Mutating an antibody Fv against a Halosimplex DUF2795 protein

The target is the DUF2795 domain-containing protein from Halosimplex: MELELAELGEYLEQFDYPTERDELAAACGGVELRLAEGERNLGDLLAGAHTDRFDSADDAYTAVQNDLPREAVGEPYQSEGEGD

The starting Fv, with its heavy (H:) and light (L:) chains each numbered sequentially, is: VH: QVQLKESGPGLVAPSQSLSITCTVSGFSLTRYNVNWVRQPPGKGLEWLGMIKSSGSTYYNSALKSRLSISKDNSKSQVFLKMNSLHTDDTARYYCARRGSGSKVYWGQGTTLTVSS VL: DIQMTQSPASLSASVGETVTITCRASGNAYNLVAWYQQKQGKSPQLLVYYTSLLADGVPSRFSGSGSGTQYSLKINSLQPEDFGSYYCQHSFLFLSTFGGGTKLEIK

Predicted structure:
């Protein structure tokens, strides 16, 4: 499944929180996040987070954004990483 | 402790409308989504729809034209309305909330009989 | 919408046997599949979520597996308390669909 960066926030809202990092990463292993310079697996991005759990969809979203290189998201702007 | 309790009219005539209330406690409707599920006697579970914490609603496409879900956050109540009832709408109606981690909380359900 | 075709509709087995229940999705479910147990007269109870994760308090004799369009629930060494009905559920972007259910009866 391919997911645009602008759709990531709503996509992450479908999961229950709090959740363990590795559980959410496993649930997202089939998702490819489309970026300015290609695709990244959403499960891999979540697994690379610096925390071991997420308390909300916003926490998971921020963790994905922090794992992305700036080139992958285009111009540097808000830390929320909104592609809209 | 998280609880959900359904209440409804019990018996309704065909062609009329149904209104069932889910009263919740132990959590805020501004933080959690609520789902509606029904089960006809001796049959399987059917998902009806849900309301997000934000107030957005999603419905089973087969029933969408007859369903409306709303809520009152301050009263801790979620409402299910269904128009143009048929005898096939006879079922036990549940509301449910997904929990943190690996839990789903269900109400005990309320029975609706649609009969002339 | 993705439809879930669950089989078998009913199953008879003895205590100590191993049984498998399957659900076929009409399109890729991306492992967003849950399994529920329902005893007669009771509300459903979550057993498995995200295909293979056990819900809190669920015995390890239950296991879920699958990918793509094919998903299974396996019950090893059936116990008397395992008899009842079982449902798969696919959920995606706030839409949900249950399988038709499997009634597991004591032989």
């Amino acid at each position: 499944m391919e997911l645009e960066l602008a759709e990531l926030g709503e996509y992450l809202e479908q999961f229950d929180y709090p959740t363990e990092r590795d559980e959410l990463a496993a649930a997202c292993g089939g998702v490819e996040l489309r970026l300015a310079e290609g695709e990244r697996n959403l499960g891999d991005l979540l697994a690379g987070a610096h925390t071991d759990r997420f308390d909300s969809a916003d926490d998971a979203y921020t963790a994905v954004q922090n794992d992305l290189p700036r080139e992958a998201v285009g111009e540097p702007y808000q830390s929320e990483g909104e592609g809209d | 402790q998280v609880q959900l309790k359904e209440s409804g009219p019990g018996l309704v005539a065909p062609s009329q409308s149904l209104s069932i209330t889910c009263t919740v406690s132990g959590f805020s409707l501004t933080r959690y989504n609520v789902n509606w599920v029904r089960q006809p006697p001796g049959k399987g579970l059917e998902w009806l729809g849900m309301i997000k914490s934000s107030g957005s609603t999603y419905y089973n496409s087969a029933l969408k034209s007859r369903l409306s879900i709303s809520k009152d956050n301050s009263k801790s109540q979620v409402f299910l309305k269904m128009n143009s009832l048929h005898t096939d709408d006879t079922a036990r109606y549940y509301c449910a909330r997904r929990g943190s981690g690996s839990k789903v909380y269900w109400g005990q359900g309320t029975t609706l009989t649609v009969s002339s | 919408d993705i439809q879930m075709t669950q089989s078998p509709a009913s199953l008879s087995a003895s205590v100590g046997e191993t049984v498998t229940i399957t659900c076929r999705a009409s399109g890729n479910a991306y492992n967003l599949v849950a399994w529920y147990q329902q005893k007669q007269g009771k509300s459903p109870q979550l057993l498995v979520y995200y295909t293979s994760l056990l819900a809190d308090g669920v015995p390890s004799r239950f296991s879920g597996s699958g990918s793509g369009t094919q998903y299974s629930l396996k019950i090893n060494s059936l116990q008397p308390e395992d008899f009842g009905s079982y449902y798969c559920q696919h959920s995606f972007l706030f839409l949900s669909t249950f399988g038709g259910g499997t009634k597991l009866e004591i032989k």

All structures and binding changes here are computed predictions, not laboratory measurements.

When L:Phe94 to Thr is modeled, the complex is greatly destabilized. This CDR-L3 phenylalanine lies against Glu13 and Gln14 on a target helix, and with threonine the Fv has no reliable placement. A small polar side chain probably cannot cover the same surface.

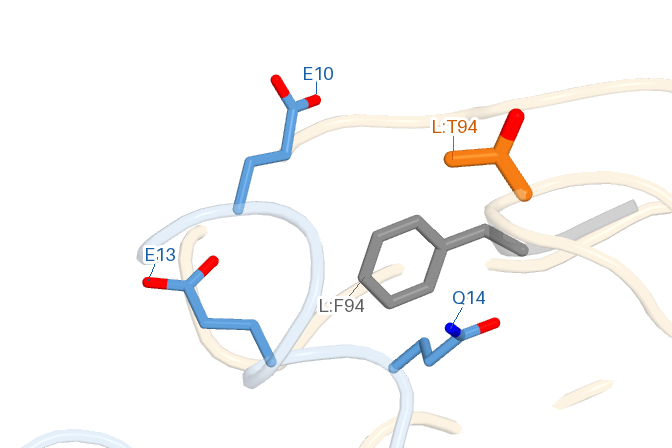
L:Phe94 to Thr beside target Glu10, Glu13 and Gln14, with the old side chain gray, the new one orange and target residues blue. The close-ups each come from a single predicted structure, whose polar contacts are dashed; some don't hold up in repeat predictions, and the text doesn't count them.

The H:Arg98 to Asn variant is predicted to leave the Fv about as able to bind. In CDR-H3, the arginine rests on target Asp16 and forms a salt bridge with it, while asparagine keeps only the packing. Elsewhere, L:Leu93 gains packing against target Gln14 and H:Ser100 loses target Pro18. The charge pair appears dispensable, but the mutation is not kept.

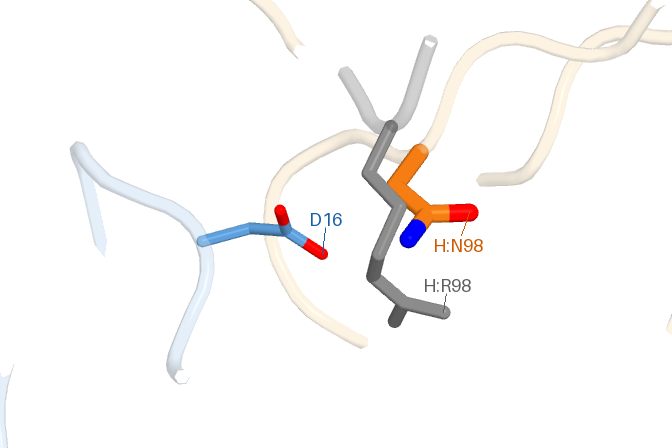
H:Arg98 to Asn beside target Asp16.

H:Lys52 to Asn, set against the running best, is expected to give a roughly equivalent binder. The CDR-H2 lysine forms a salt bridge with target Glu13, whereas asparagine makes no persistent contact. This bridge also seems to add little, perhaps because water competes for the charges. The starting design remains the running best.

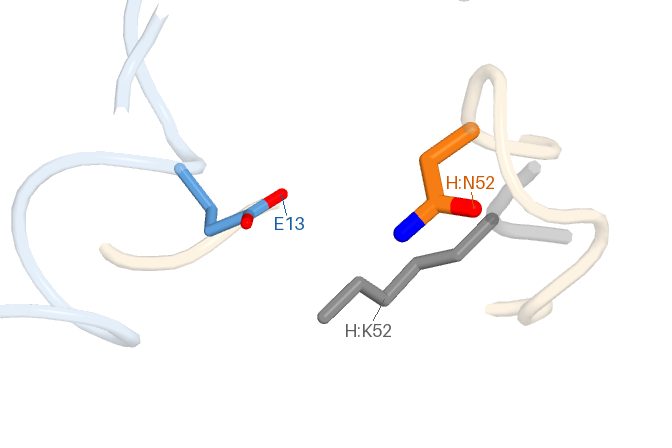
H:Lys52 to Asn beside target Glu13.

After H:Gly101 to Leu, the predicted affinity is far lower. The CDR-H3 glycine only grazes target Asp16 and Pro18, and the leucine design cannot be placed with confidence. There may be no room for a side chain, or the loop may need a backbone shape that glycine allows.

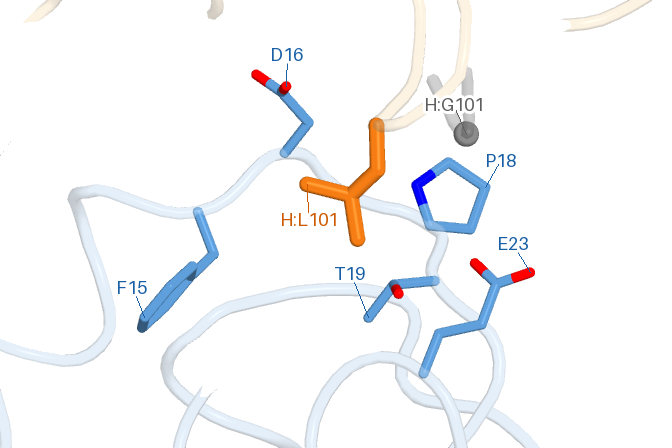
H:Gly101 to Leu, laid onto the earlier design's pose, with target Phe15, Asp16, Pro18, Thr19 and Glu23.

With L:Tyr50 to Ile, computed binding deteriorates sharply relative to the running best. The CDR-L2 tyrosine sits against target Phe15 and Ala27, and isoleucine leaves the binding mode uncertain. A branched aliphatic group is apparently a poor substitute for the flat phenol.

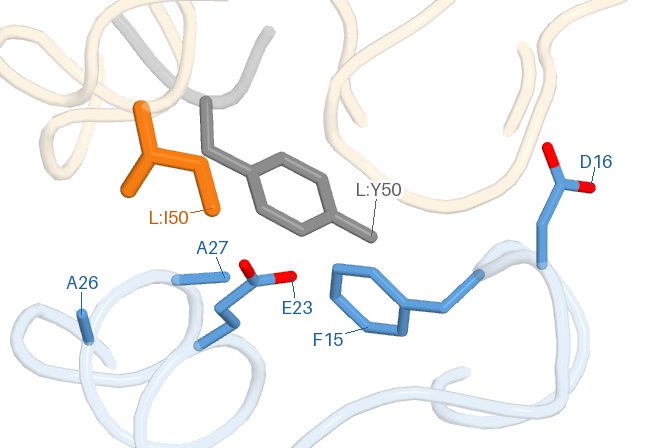
L:Tyr50 to Ile with target Phe15, Asp16, Glu23, Ala26 and Ala27.

The predicted effect of L:Tyr49 to Trp on binding is strongly negative. This framework tyrosine hydrogen bonds to target Glu23, and no convincing complex emerges with tryptophan. The indole can also donate a hydrogen bond, but its greater bulk and differently placed donor probably do not suit the site.

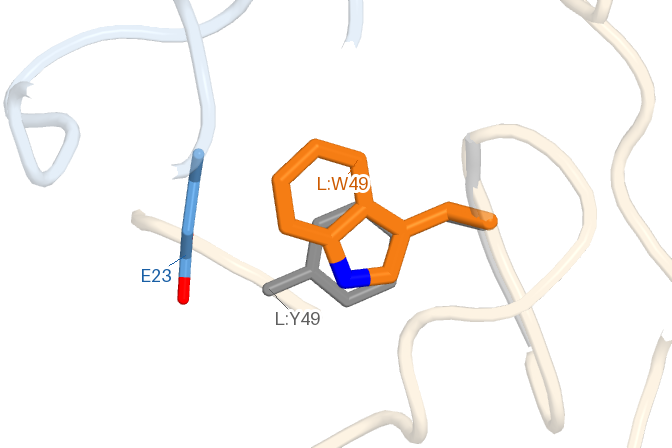
L:Tyr49 to Trp, laid onto the earlier design's pose, with target Glu23.

When L:Phe94 to Tyr is modeled, the complex is severely destabilized. The ring that lay against target Glu13 and Gln14 gains only a hydroxyl, yet the position of the Fv becomes uncertain. Aromatic character alone seems insufficient here.

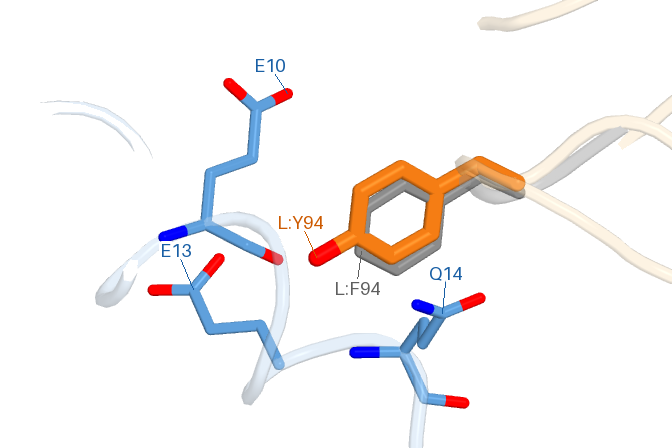
L:Phe94 to Tyr, laid onto the earlier design's pose, with target Glu10, Glu13 and Gln14.

The L:Leu93 to Met variant is predicted to leave the Fv better able to bind. In CDR-L3, leucine contacts target Tyr11 and makes a backbone hydrogen bond to Gln14. Methionine preserves both and adds packing against target Glu10 and Gln14, although H:Ser100 slips away from target Pro18. Its longer, flexible side chain probably follows the helix surface more closely. This design becomes the running best.

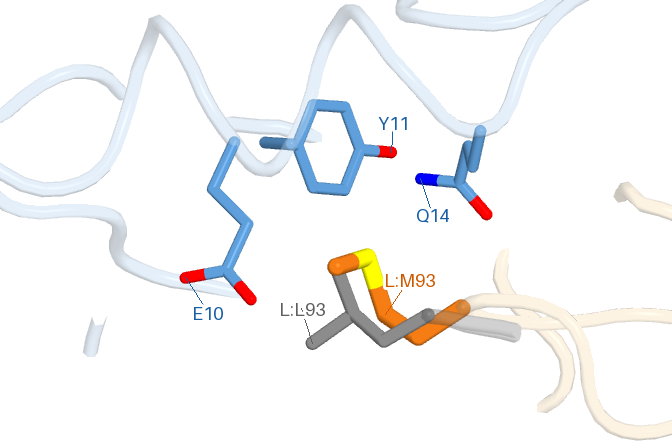
L:Leu93 to Met with target Glu10, Tyr11 and Gln14.

L:Phe94 to Leu, set against this new running best, is expected to give a much weaker binder. Packing against target Glu13 and Gln14 gives way to a poorly defined complex. Leucine retains the hydrophobicity, so the shape and area of the phenyl ring probably matter too.

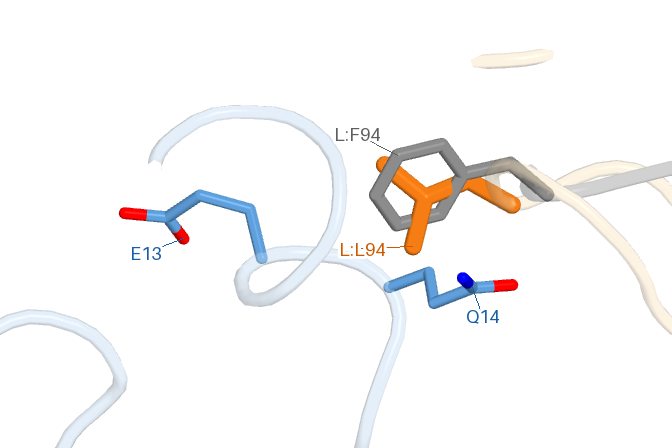
L:Phe94 to Leu beside target Glu13 and Gln14.

After L:Tyr50 to Phe, the computed affinity is far lower. In the running best, the tyrosine touches target Glu23 as well as Phe15 and Ala27, and without its hydroxyl the Fv finds no dependable orientation. Together with the isoleucine result, this suggests that the whole phenol is needed. No hydrogen bond from the hydroxyl is seen, however, so the contacts do not explain its importance.

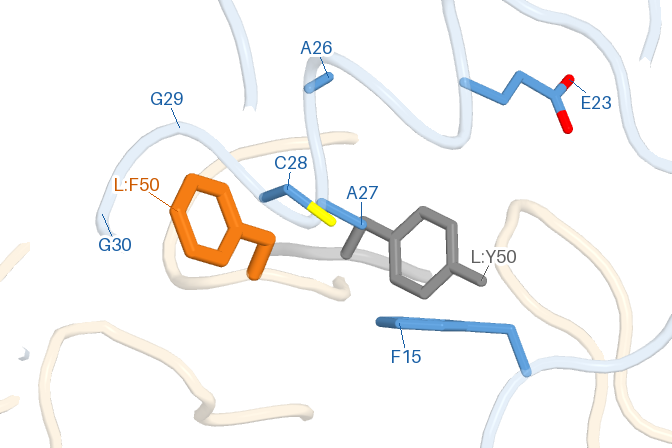
L:Tyr50 to Phe with target Phe15, Glu23 and Ala26 through Gly30.

With L:Met93 to Ile, predicted binding deteriorates greatly. Isoleucine holds on to target Tyr11 and the backbone hydrogen bond to Gln14, but gives up the packing against Glu10 and Gln14. Its contacts resemble those of the original leucine, supporting the idea that methionine's unbranched reach is what helps. Branching next to the backbone may also strain the loop.

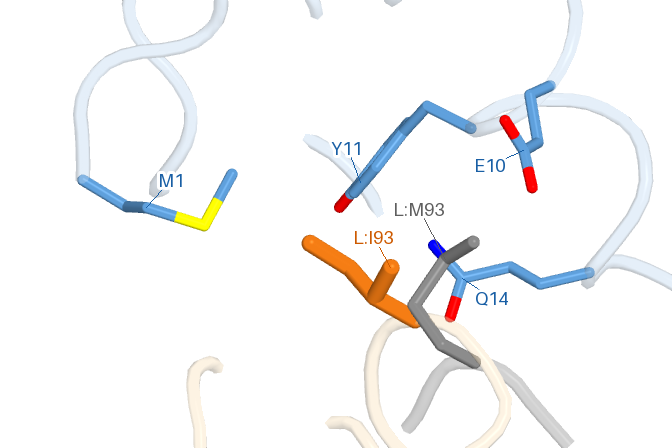
L:Met93 to Ile with target Met1, Glu10, Tyr11 and Gln14.

The computed effect of L:Phe94 to Tyr, now alongside L:Met93, is again strongly negative. This time the contacts can be read: tyrosine stays against target Glu13 and Gln14 and adds a hydrogen bond to the Glu13 backbone. They do not account for the loss, though the new bond may fail to repay the cost of stripping water from the hydroxyl.

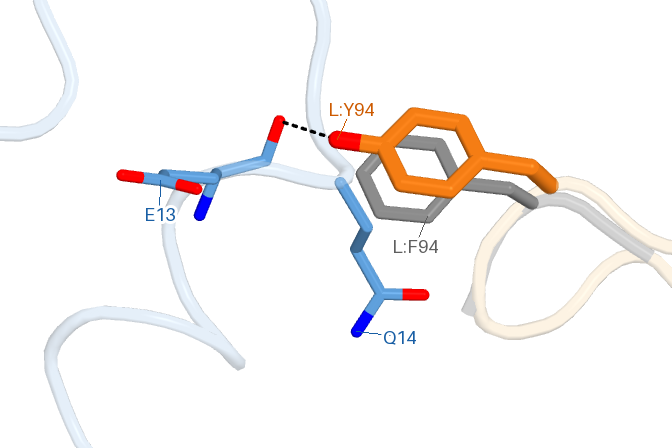
L:Phe94 to Tyr beside target Glu13 and Gln14.

When L:Phe92 to Leu is modeled, the complex is stabilized. Both side chains at this CDR-L3 position meet target Met1 and Tyr11, so the contacts offer no clear reason. The smaller leucine may simply fit more comfortably against them. It joins L:Met93 in the running best.

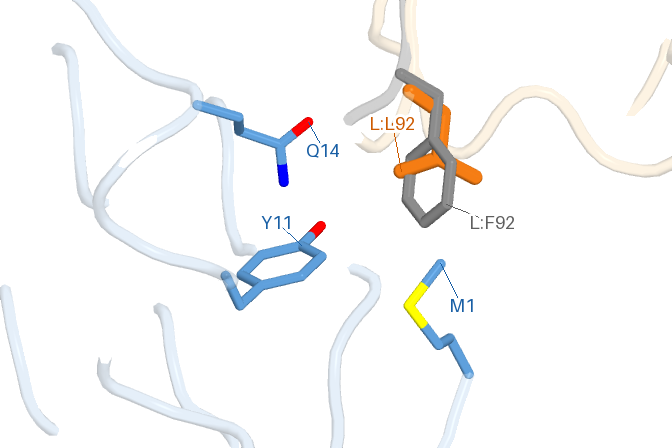
L:Phe92 to Leu with target Met1, Tyr11 and Gln14.

The L:Ser91 to His variant is predicted to leave the Fv less able to bind. Serine just brushes target Gln14, and histidine makes no lasting contact with the target. The larger ring may disturb CDR-L3 while offering nothing in return.

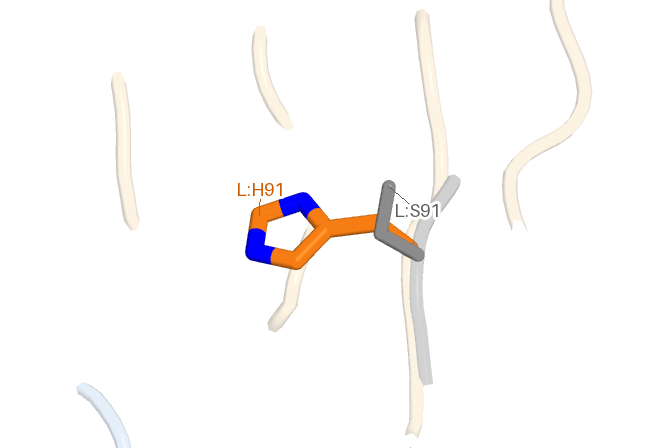
L:Ser91 to His, with no target residue close enough to be drawn.

L:Leu32 to Val, set against the running best, is expected to give a far weaker binder. The CDR-L1 leucine nestles against target Phe15 and Ala27, which valine scarcely reaches, and L:Leu92 also loses its packing against target Tyr11. Shortening the side chain probably opens a gap in this hydrophobic patch.

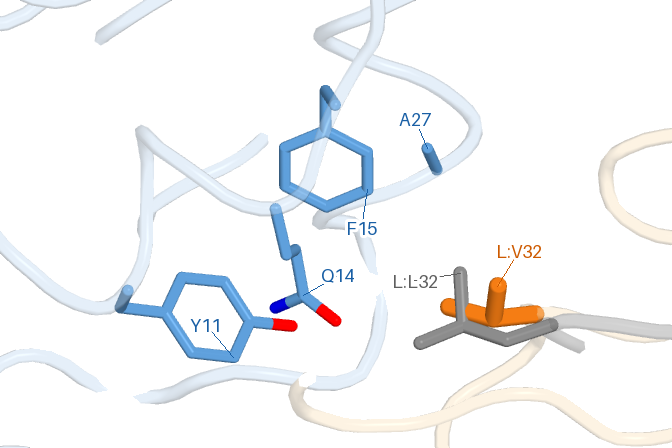
L:Leu32 to Val with target Tyr11, Gln14, Phe15 and Ala27.

After L:Tyr30 to Val, the predicted affinity is higher. The CDR-L1 tyrosine contacts target Met1, whereas valine meets both Met1 and Gly30. L:Tyr50 and L:Leu53 both pick up target Ala26, while L:Leu92 loses target Met1 and L:Phe94 loses target Glu13. The compact side chain may let the Fv settle toward the target helix carrying Ala26. The mutation is carried into the running best.

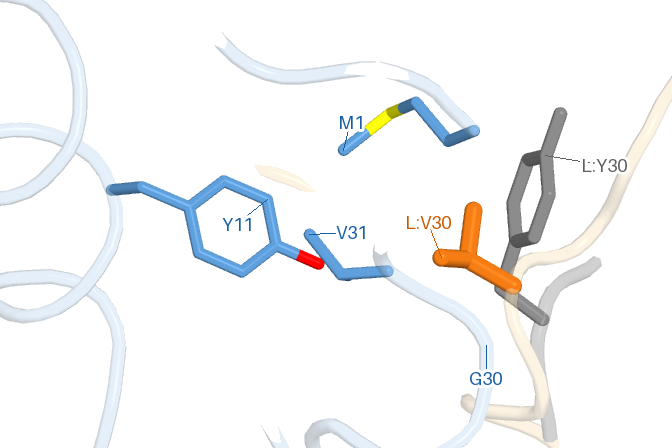
L:Tyr30 to Val with target Met1, Tyr11, Gly30 and Val31.

With H:Ser102 to Lys, computed binding remains essentially unchanged. The CDR-H3 serine makes only glancing contact with target Glu23, and lysine lies against it without forming a salt bridge. The cost of ordering a long, flexible side chain may cancel the added packing. The serine stays.

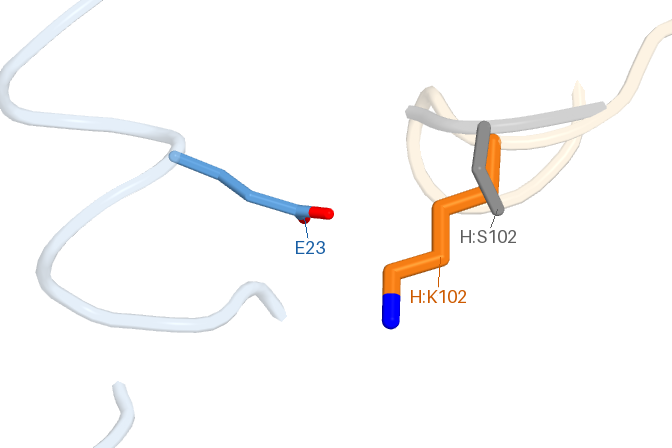
H:Ser102 to Lys beside target Glu23.

The best design overall combines L:Tyr30 to Val, L:Phe92 to Leu and L:Leu93 to Met. Its interface is confidently modeled, and it is predicted to bind far better than the starting Fv.

Its sequence is: VH: QVQLKESGPGLVAPSQSLSITCTVSGFSLTRYNVNWVRQPPGKGLEWLGMIKSSGSTYYNSALKSRLSISKDNSKSQVFLKMNSLHTDDTARYYCARRGSGSKVYWGQGTTLTVSS VL: DIQMTQSPASLSASVGETVTITCRASGNAVNLVAWYQQKQGKSPQLLVYYTSLLADGVPSRFSGSGSGTQYSLKINSLQPEDFGSYYCQHSLMFLSTFGGGTKLEIK

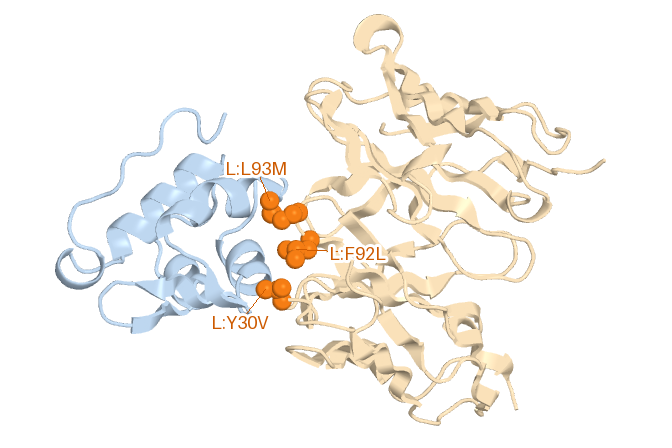
The whole final complex, with the target pale blue, the binder pale orange and the side chains that differ from the start as orange spheres.

Against this target, the predictions favor closely fitted packing, supplied mostly by the light chain. Along the target helix bearing Glu10, Tyr11 and Gln14, they prefer leucine to phenylalanine at L:92, a long, unbranched methionine at L:93 and an unsubstituted phenyl ring at L:94. The patch around target Phe15 and Ala27 calls for the reach of L:Leu32 and the complete phenol of L:Tyr50. Nearby, L:Tyr49 hydrogen bonds to target Glu23, and L:Leu53, which was not varied, covers target Glu23 and Ala26. Beside target Met1 and Gly30, a compact valine at L:30 is preferred to tyrosine.

Charge pairing seems to matter less, even though the target is acidic. H:Arg98 still forms its salt bridge with target Asp16, but removing the positive charge there or at H:52, or adding one at H:102, hardly changes predicted binding. The predictions argue against adding bulk at H:Gly101 or L:Ser91, shortening L:Leu32, or putting a branched side chain at L:93. They also warn against treating aromatic residues as interchangeable at L:49, L:50 and L:94, where even conservative mutations carry a large predicted cost.